The target is 2-amino-4-hydroxy-6-hydroxymethyldihydropteridine pyrophosphokinase from a Deltaproteobacteria bacterium.

Target sequence: MEEVFIGFGSNLQDPKARLGEALSWLLALDSVSLVALSSLYRSEPVGLEDQPWFFNGVAWVRSELGARQILGSLQEIENRMGRVRRVPMGPRIIDLDLLLVGQRVIQEHGLQVPHPRMHLRRFVLEPMAEICPWVSHPVLGKTAKELLLELQDTKAVEMVGPWGVPGC

Starting minibinder: GKSYAEELKERVEEFKGRVEIVVKKMERKGTSKELQLQAVEIMFNAFAKETADFYEEVKKRIE

Backbone model:
């Protein structure tokens, strides 16, 4: 049984609704149980200018699956939801990132845990520190809170409320 | 091809299945009632948006 942290992001086609849809599929996996869910955040895009802002969140789940199996399940959800990435760092209907799997360190083809850029991203560290400020990055030996305090990323990240708020 | 009534039925049944799995699992794992309600609310709000999108698709087919 591993403590697993998963990042959620979307900036296309009603992104708040896409995050809720992705969460719905994730939680329906028999091997996954929800421990905590961050607030919903809004963030400036990284890379291409003129993209809409992203909405982001982090889910803390428990799972019996290995990291490769979890990643495979996340990729299946992305495919089901019609992930579109025509250019690097471009707009996405949904992006699901495997951030941490317990204290494992894995570097295999197509699988890196901890996520190689999580410590550089305010839109990951803000929600992660919200729900589990003490979780340790096993390579850097620092907690999510410590990483957030040291972070040099200047992109704006704003808490906007709970997930799945109707678009009225 | 499928009728839009058949498509809607499939969407509802699939969503019902997801809710059943999630609720049963959260009860089995002892998830707090507050977190259970939050998760279910997110799922229903997402399904409402999916249904509204489907309605717009049906409307375009009629037009």
């Amino acid at each position: 049984m591993e403590e697993v942290f998963i990042g959620f992001g979307s900036n296309l086609q009603d992104p708040k609704a896409r995050l809720g849809e992705a969460l719905s599929w994730l939680l329906a996996l028999d091997s996954v149980s929800l421990v905590a869910l961050s607030s919903l955040y809004r963030s400036e895009p990284v890379g291409l200018e003129d993209q809409p802002w992203f909405f982001n969140g982090v889910a803390w789940v428990r799972s019996e699956l290995g990291a490769r199996q979890i990643l495979g399940s996340l990729q299946e959800i992305e495919n089901r939801m019609g992930r579109v990435r025509r250019v690097p760092m471009g707009p996405r209907i949904i992006d699901l990132d495997l951030l941490l799997v317990g204290q494992r360190v894995i570097q295999e083809h197509g699988l890196q845990v901890p996520h190689p850029r999580m410590h550089l991203r305010r839109f990951v560290l803000e929600p992660m520190a919200e729900i589990c400020p003490w979780v340790s990055h096993p390579v850097l030996g620092k907690t999510a809170k410590e990483l957030l305090l040291e972070l040099q990323d200047t992109k704006a990240v704003e808490m906007v409320g709970p997930w799945g708020v109707p678009g009225c | 091809g499928k009728s839009y009534a058949e498509e809607l039925k499939e969407r509802v049944e699939e969503f019902k299945g997801r809710v059943e799995i999630v609720v049963k699992k959260m009860e089995r794992k002892g998830t707090s009632k507050e977190l259970q309600l939050q998760a279910v609310e997110i799922m229903f709000n997402a399904f409402a948006k999916e249904t509204a999108d489907f309605y717009e698709e049906v409307k375009k087919r009629i037009e």

Every structure and every change in binding described here is a computational prediction, unconfirmed by measurement.

The first variant is R18P + E50T. In the binder's first helix, Arg18 hydrogen-bonds to the target's Ser24 and rests against Trp25 and Ala28, while Glu50, in the third helix, sits against the like-charged target Glu21. The modelled interface deteriorates sharply, and the binder has no reliable placement. Proline removes the arginine's contacts and tends to break helices, so it is the likelier culprit, though the two mutations are not separated. The starting design remains the running best.

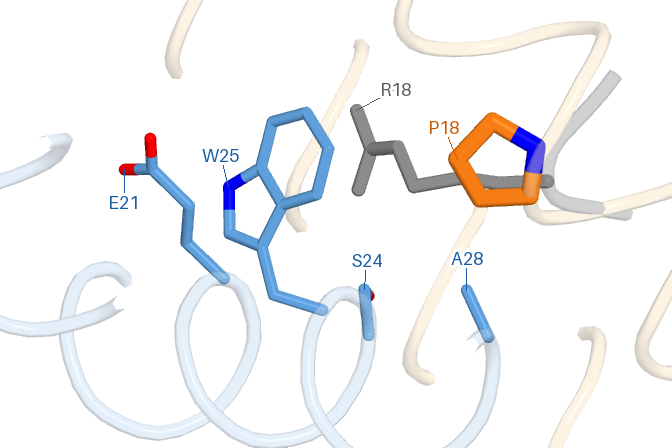
R18P beside the target's Ser24, Trp25 and Ala28, with the old side chain in gray, the new one in orange and target residues in blue. Only one of the repeated predictions is pictured each time, with dashes for its possible hydrogen bonds; the text follows the consensus of the predictions, so the two can differ.

I21M + K25V changes two residues along the first helix. Binder Ile21 touches the target's Ala28, and Lys25 hydrogen-bonds to the target backbone at Leu27, Leu29 and Val32 while lying against Val32 and Ser33. This variant is far inferior by the score, with no trustworthy binding geometry. Lysine's amino group suits the carbonyls exposed at the end of a target helix, and valine cannot bond to them. That is a plausible cause, although methionine may contribute.

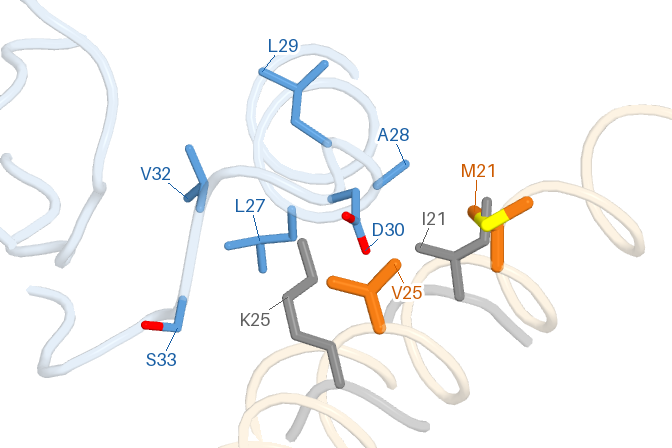
I21M and K25V near the target's Leu27, Ala28, Leu29 and Val32.

Next comes L35D, in the second helix, where the binder's leucine nestles against the target's Leu34 and Val35. The modelled interface deteriorates badly, leaving no dependable contacts to inspect. A short, charged aspartate is probably a poor match for this hydrophobic strand, since it would have to shed water without gaining a charged partner.

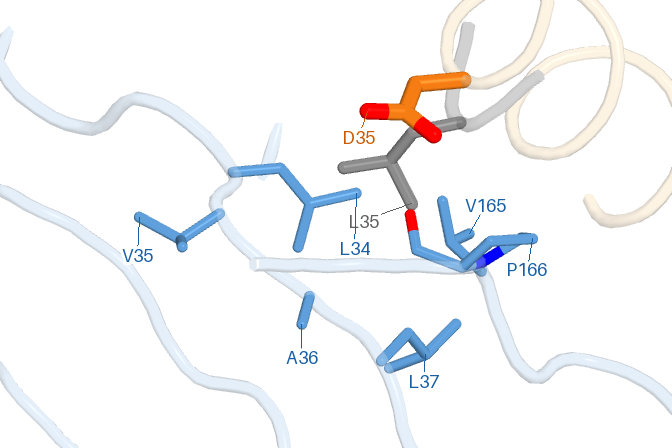
L35D facing the target's Leu34, Val35, Ala36 and Leu37.

K49R exchanges one positive residue for another in the third helix. Binder Lys49 forms a salt bridge with the target's Asp14 and touches Ala17. By the score, little changes, and the mutation is not kept. Arg49 still meets Ala17 but gives up the salt bridge and lies against the target's own positively charged Arg18. This suggests that the salt bridge contributes little overall.

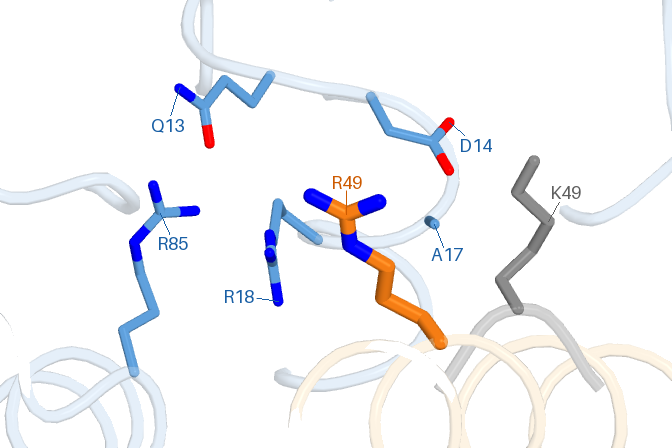
K49R among the target's Asp14, Ala17 and Arg18.

In E14W + I21E, both mutations fall in the first helix, where Glu14 leans on the target's Trp25 and Ile21 on its Ala28. The result is much inferior by the score, and how the chains meet becomes uncertain. Tryptophan may be too bulky here, or glutamate may be ill suited to covering an alanine; the pair cannot tell us which.

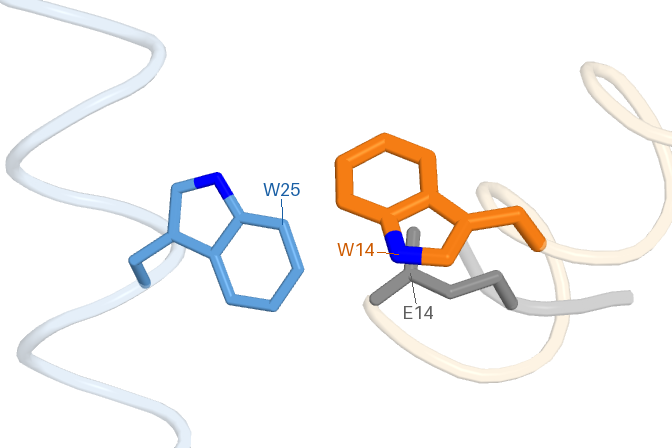
E14W next to the target's Trp25.

Q38D alters a second-helix glutamine that only grazes the target's Leu37. The modelled interface deteriorates, and no convincing arrangement emerges. So faint an original contact hardly explains the loss, but a negative charge may be unwelcome beside this part of the target.

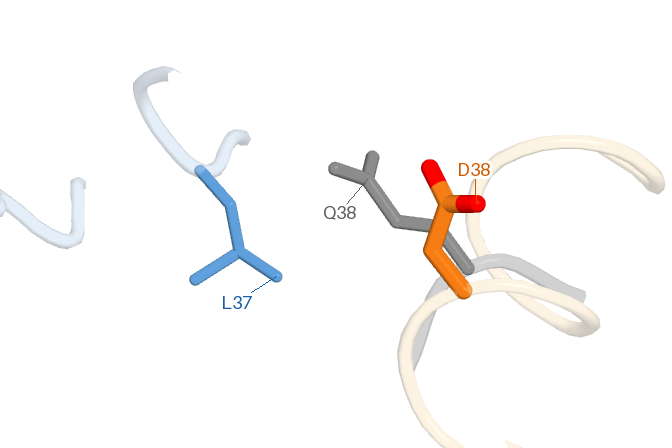
Q38D alongside the target's Leu37.

E14R reverses the charge of the binder glutamate that lies against the target's Trp25. It is inferior by the score, so the starting design still stands. Arginine can stack well on tryptophan in principle, but the binder's placement is too uncertain for contacts to explain this result.

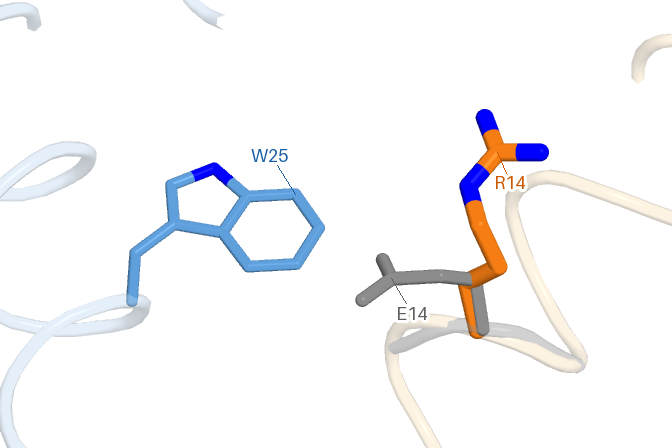
E14R with the target's Trp25.

N45Q lengthens a second-helix side chain by one carbon. Binder Asn45 touches the target's Gly164 and hydrogen-bonds to its backbone. The modelled interface improves, and this variant becomes the running best. Gln45 keeps the hydrogen bond, though not the close packing. Nearby, binder Gln38 now settles against target Leu37 and bonds to the backbone of Trp163, and binder Ile42 reaches Gly164. The longer amide may let the whole helix sit more comfortably against this loop.

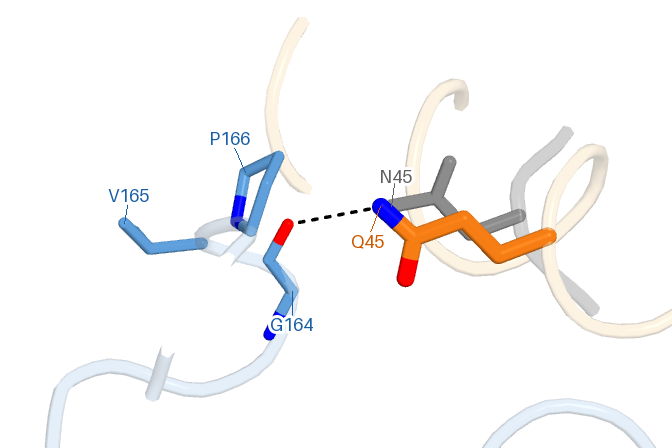
N45Q by the target's Gly164, Val165 and Pro166.

On that background comes R28K + Q38E. Binder Arg28 has no lasting contact with the target, while Gln38 has its new contacts with Leu37 and Trp163. The modelled interface deteriorates steeply. Lys28 is no more engaged than the arginine, and Glu38 merely brushes Leu37, without the hydrogen bond. Binder Lys25 and Ile42 also lose their packing against target Val32 and Gly164, respectively. Suspicion falls on Q38E, which replaces a hydrogen-bond donor with a negative charge, as Q38D does.

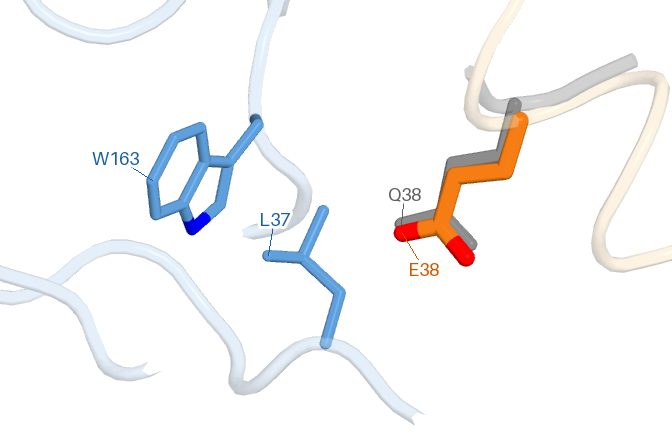
Q38E near the target's Leu37 and Trp163.

I42T puts a smaller, more polar residue in the second helix, where isoleucine contacts the target's Gly20, Leu23, Trp163 and Gly164. By the score it is far inferior to the running best. Thr42 keeps all but Gly164 and adds a hydrogen bond to the Trp163 backbone, but binder Gln38 and Gln45 both lose their bonds to that loop. In this particular fit, threonine seems to unsettle more around it than its new bond repays.

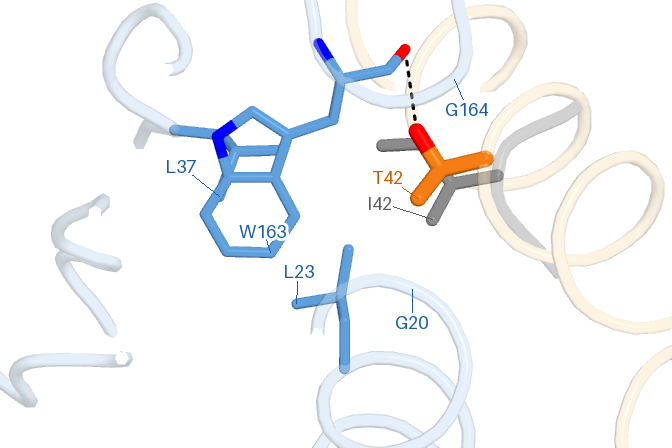
I42T surrounded by the target's Gly20, Leu23, Trp163 and Gly164.

R18E + K49P changes two charged binder residues: Arg18, which bonds to target Ser24 and lies on Trp25 and Ala28, and Lys49, which pairs with target Asp14 and touches Ala17. The modelled interface improves greatly, and both mutations join N45Q in the running best. Glu18 retains the arginine's partners and adds a hydrogen bond to Trp25, while Pro49 makes no persistent contact.

Elsewhere, binder Arg11 gains a salt bridge to target Glu21, Phe15 meets target Ser24 and Leu35 reaches target Ala36. Some contacts disappear, including the bond from binder Gln38 to Trp163. Such scattered changes suggest that the binder has reseated, perhaps because proline reshapes the beginning of the third helix, but this variant alone cannot assign the credit.

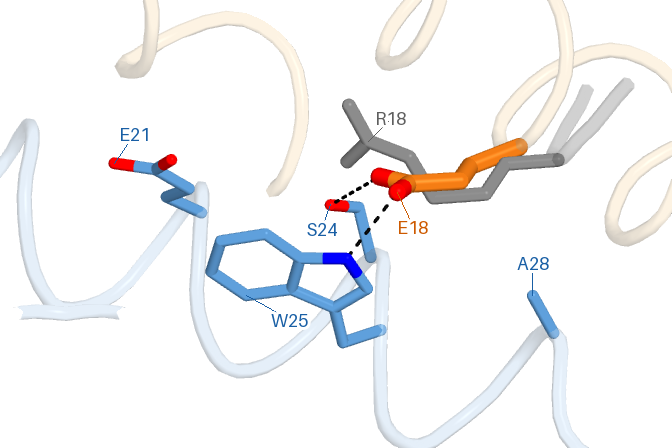
R18E opposite the target's Glu21, Ser24, Trp25 and Ala28.

E14L + I42T is built on this new design, in which binder Glu14 forms a salt bridge with target Arg80 and Ile42 sits against target Leu23, Leu37 and Trp163. The variant is about level by the score and is set aside. Leu14 has no steady partner, and Thr42 keeps Leu23 and Leu37 while binder Gln38 picks up the contact with Trp163. Either the altered fit tolerates threonine better than before, or E14L offsets its cost.

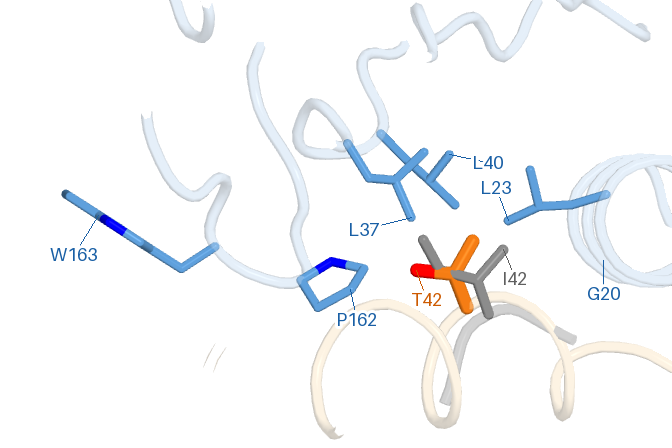
I42T amid the target's Leu23, Leu37 and Trp163.

Q38E now appears alone, replacing a binder glutamine that both touches the target's Leu37 and hydrogen-bonds to its backbone. The modelled interface deteriorates severely. Glu38 leaves Leu37 for the target loop, bonding to the backbone of Gly164 and Val165. Those bonds apparently cannot pay for the lost contact and a partly buried charge, which agrees with both earlier variants carrying an acid here.

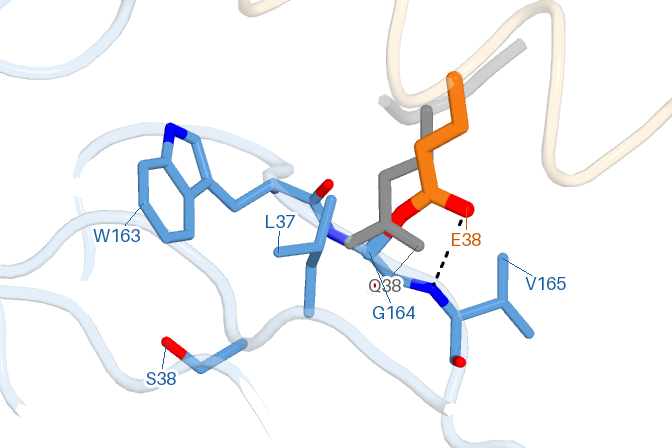
Q38E with the target's Leu37, Gly164 and Val165.

E14G + E18D trims two binder glutamates. Glu14 pairs with target Arg80, and Glu18 bonds to target Ser24 and Trp25 while resting on Trp25 and Ala28. The modelled interface holds roughly steady, and the running best is unchanged. Gly14 loses the salt bridge, and Asp18 keeps only the bond to Trp25 and the contact with Ala28. Neither the Arg80 pairing nor the Ser24 bond looks essential in this setting.

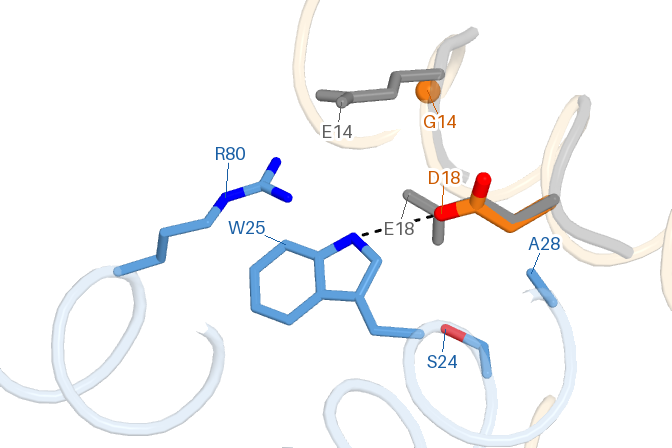
E14G and E18D near the target's Ser24, Trp25, Ala28 and Arg80.

K25F + Q45V places hydrophobic side chains at two polar sites. Binder Lys25 bonds to the target backbone at Leu27, Leu29 and Val32, and Gln45 does so at Trp163 and Gly164 while touching target Lys16. The pair is far inferior by the score, and the binder finds no reliable seat. Neither new side chain can form those hydrogen bonds. Losing Lys25 is a likely cause, given the earlier variant containing K25V, though neither variant changes it alone.

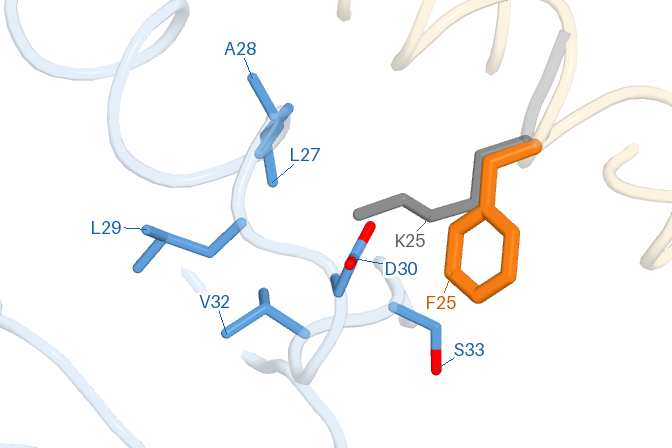
K25F, with the variant overlaid on the earlier design's pose, beside the target's Leu27, Leu29 and Val32.

E18R restores the binder's original residue at a site where glutamate bonds to the target's Ser24 and Trp25 and lies against Trp25 and Ala28. It is superior by the score and becomes the running best. Arg18 keeps the packing and the Ser24 bond but drops the bond to Trp25, so the contacts do not explain the gain. The comparison does clarify the earlier pair: this design differs from the N45Q variant only by K49P, so the large predicted advance belongs to the proline.

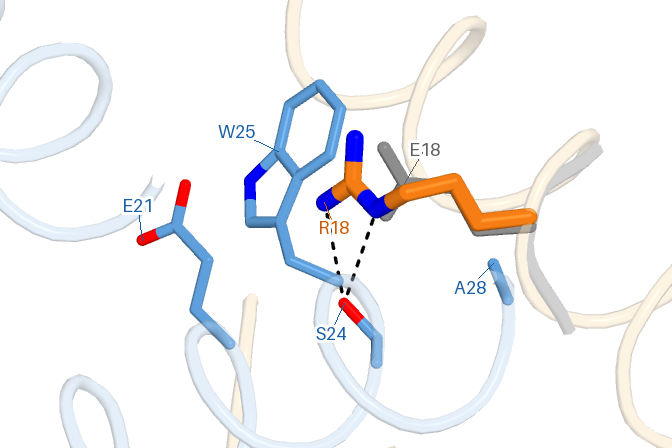
E18R against the target's Ser24, Trp25 and Ala28.

Q45E turns an amide into an acid where the binder touches target Lys16 and bonds to the backbone of Trp163 and Gly164. The score hardly moves, and glutamine stays. Glu45 retains only Lys16, and binder Phe44, Ala48 and Tyr55 lose contact with target Pro166, while binder Arg18 packs closer to Ser24. Attraction to the lysine might compensate, or these loop contacts may matter less than they appear to.

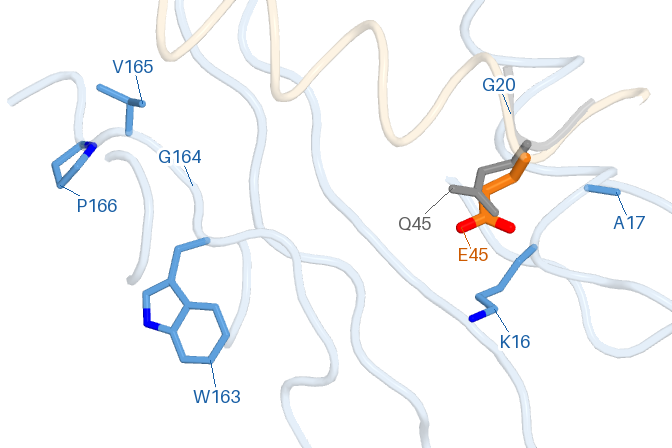
Q45E near the target's Lys16, Trp163, Gly164 and Pro166.

Q45T + D53N changes the same glutamine, with its links to Lys16 and the target loop, along with binder Asp53, which has no regular partner in the running best. The variant is comparable by the score and is not carried forward. Thr45 touches Lys16 and bonds to its backbone, and Asn53 stays unengaged. Binder Ile42 trades target Trp163 for Leu40, and Phe44 and Ala48 leave target Pro166. Position 45 seems able to accommodate several polar residues with different partners.

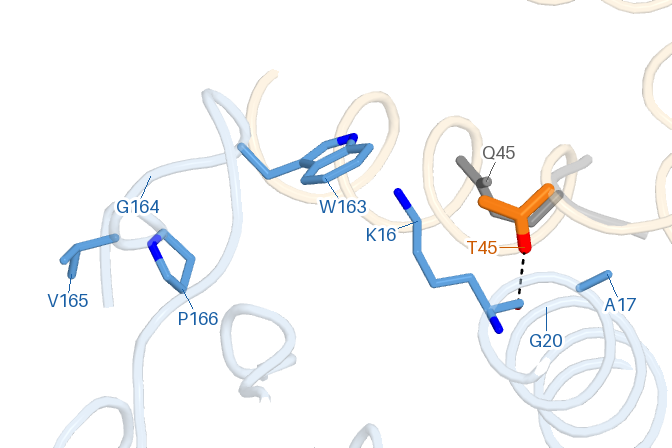
Q45T beside the target's Lys16, Trp163 and Gly164.

A39L + A46L enlarges two binder alanines. Ala39, in the second helix, lightly brushes the target's Leu23, Leu27, Leu34 and Leu37, and Ala46, in the following loop, touches target Glu21. The modelled interface deteriorates sharply. Leu39 reaches target Leu27 and Leu34, and Leu46 adds target Ala17, but binder Lys29 loses target Ser33 and binder Leu35 loses Val35 and Ala36. Extra bulk at one or both sites probably props the binder away from the target strand.

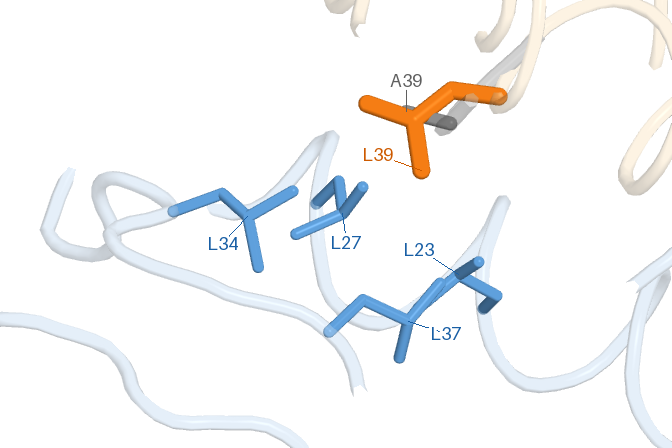
A39L facing the target's Leu23, Leu27, Leu34 and Leu37.

The best design overall carries N45Q + K49P. It is far superior to the start by the score, and its interface is predicted with confidence.

Final minibinder: GKSYAEELKERVEEFKGRVEIVVKKMERKGTSKELQLQAVEIMFQAFAPETADFYEEVKKRIE

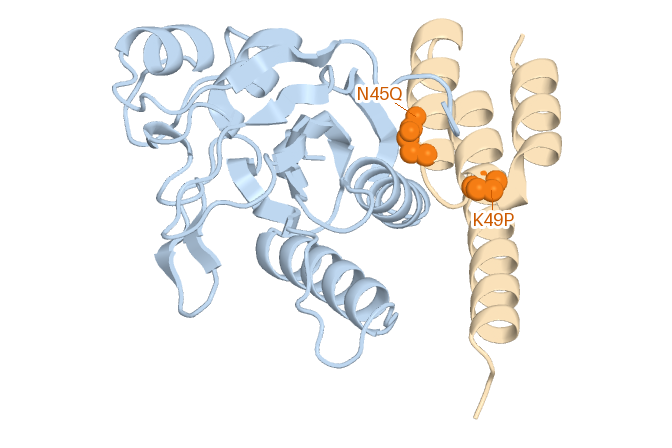
The final complex, with the target in pale blue, the binder in pale orange and the side chains changed by N45Q and K49P as orange spheres.

For this target, the predictions favor a binder that covers the hydrophobic surface running from Leu23, Leu27 and Ala28 to the strand between Leu34 and Leu37. The binder's Ile21, Val22, Leu35, Ile42 and Met43 provide that cover, and Ala39 and Ala46 are safest left small. Around this patch, the predictions favor long polar side chains: Arg18 across the target's Ser24 and Trp25, Lys25 at the backbone that ends the target helix, and a neutral Gln38 at target Leu37.

At binder position 45, glutamine is preferred to asparagine, although glutamate and threonine appear tolerated once Pro49 is present. That proline brings the largest predicted gain with no steady target contact of its own, probably by changing how the binder sits. The salt bridges from binder positions 14 and 49 look dispensable.

The clearest things to avoid are acids at binder positions 35 and 38. Arginine at 14 is also disfavored, and threonine at 42 is risky. On the weaker evidence of paired mutations, the predictions also argue against proline at 18, replacing Ile21, and exchanging Lys25 for a hydrophobic residue.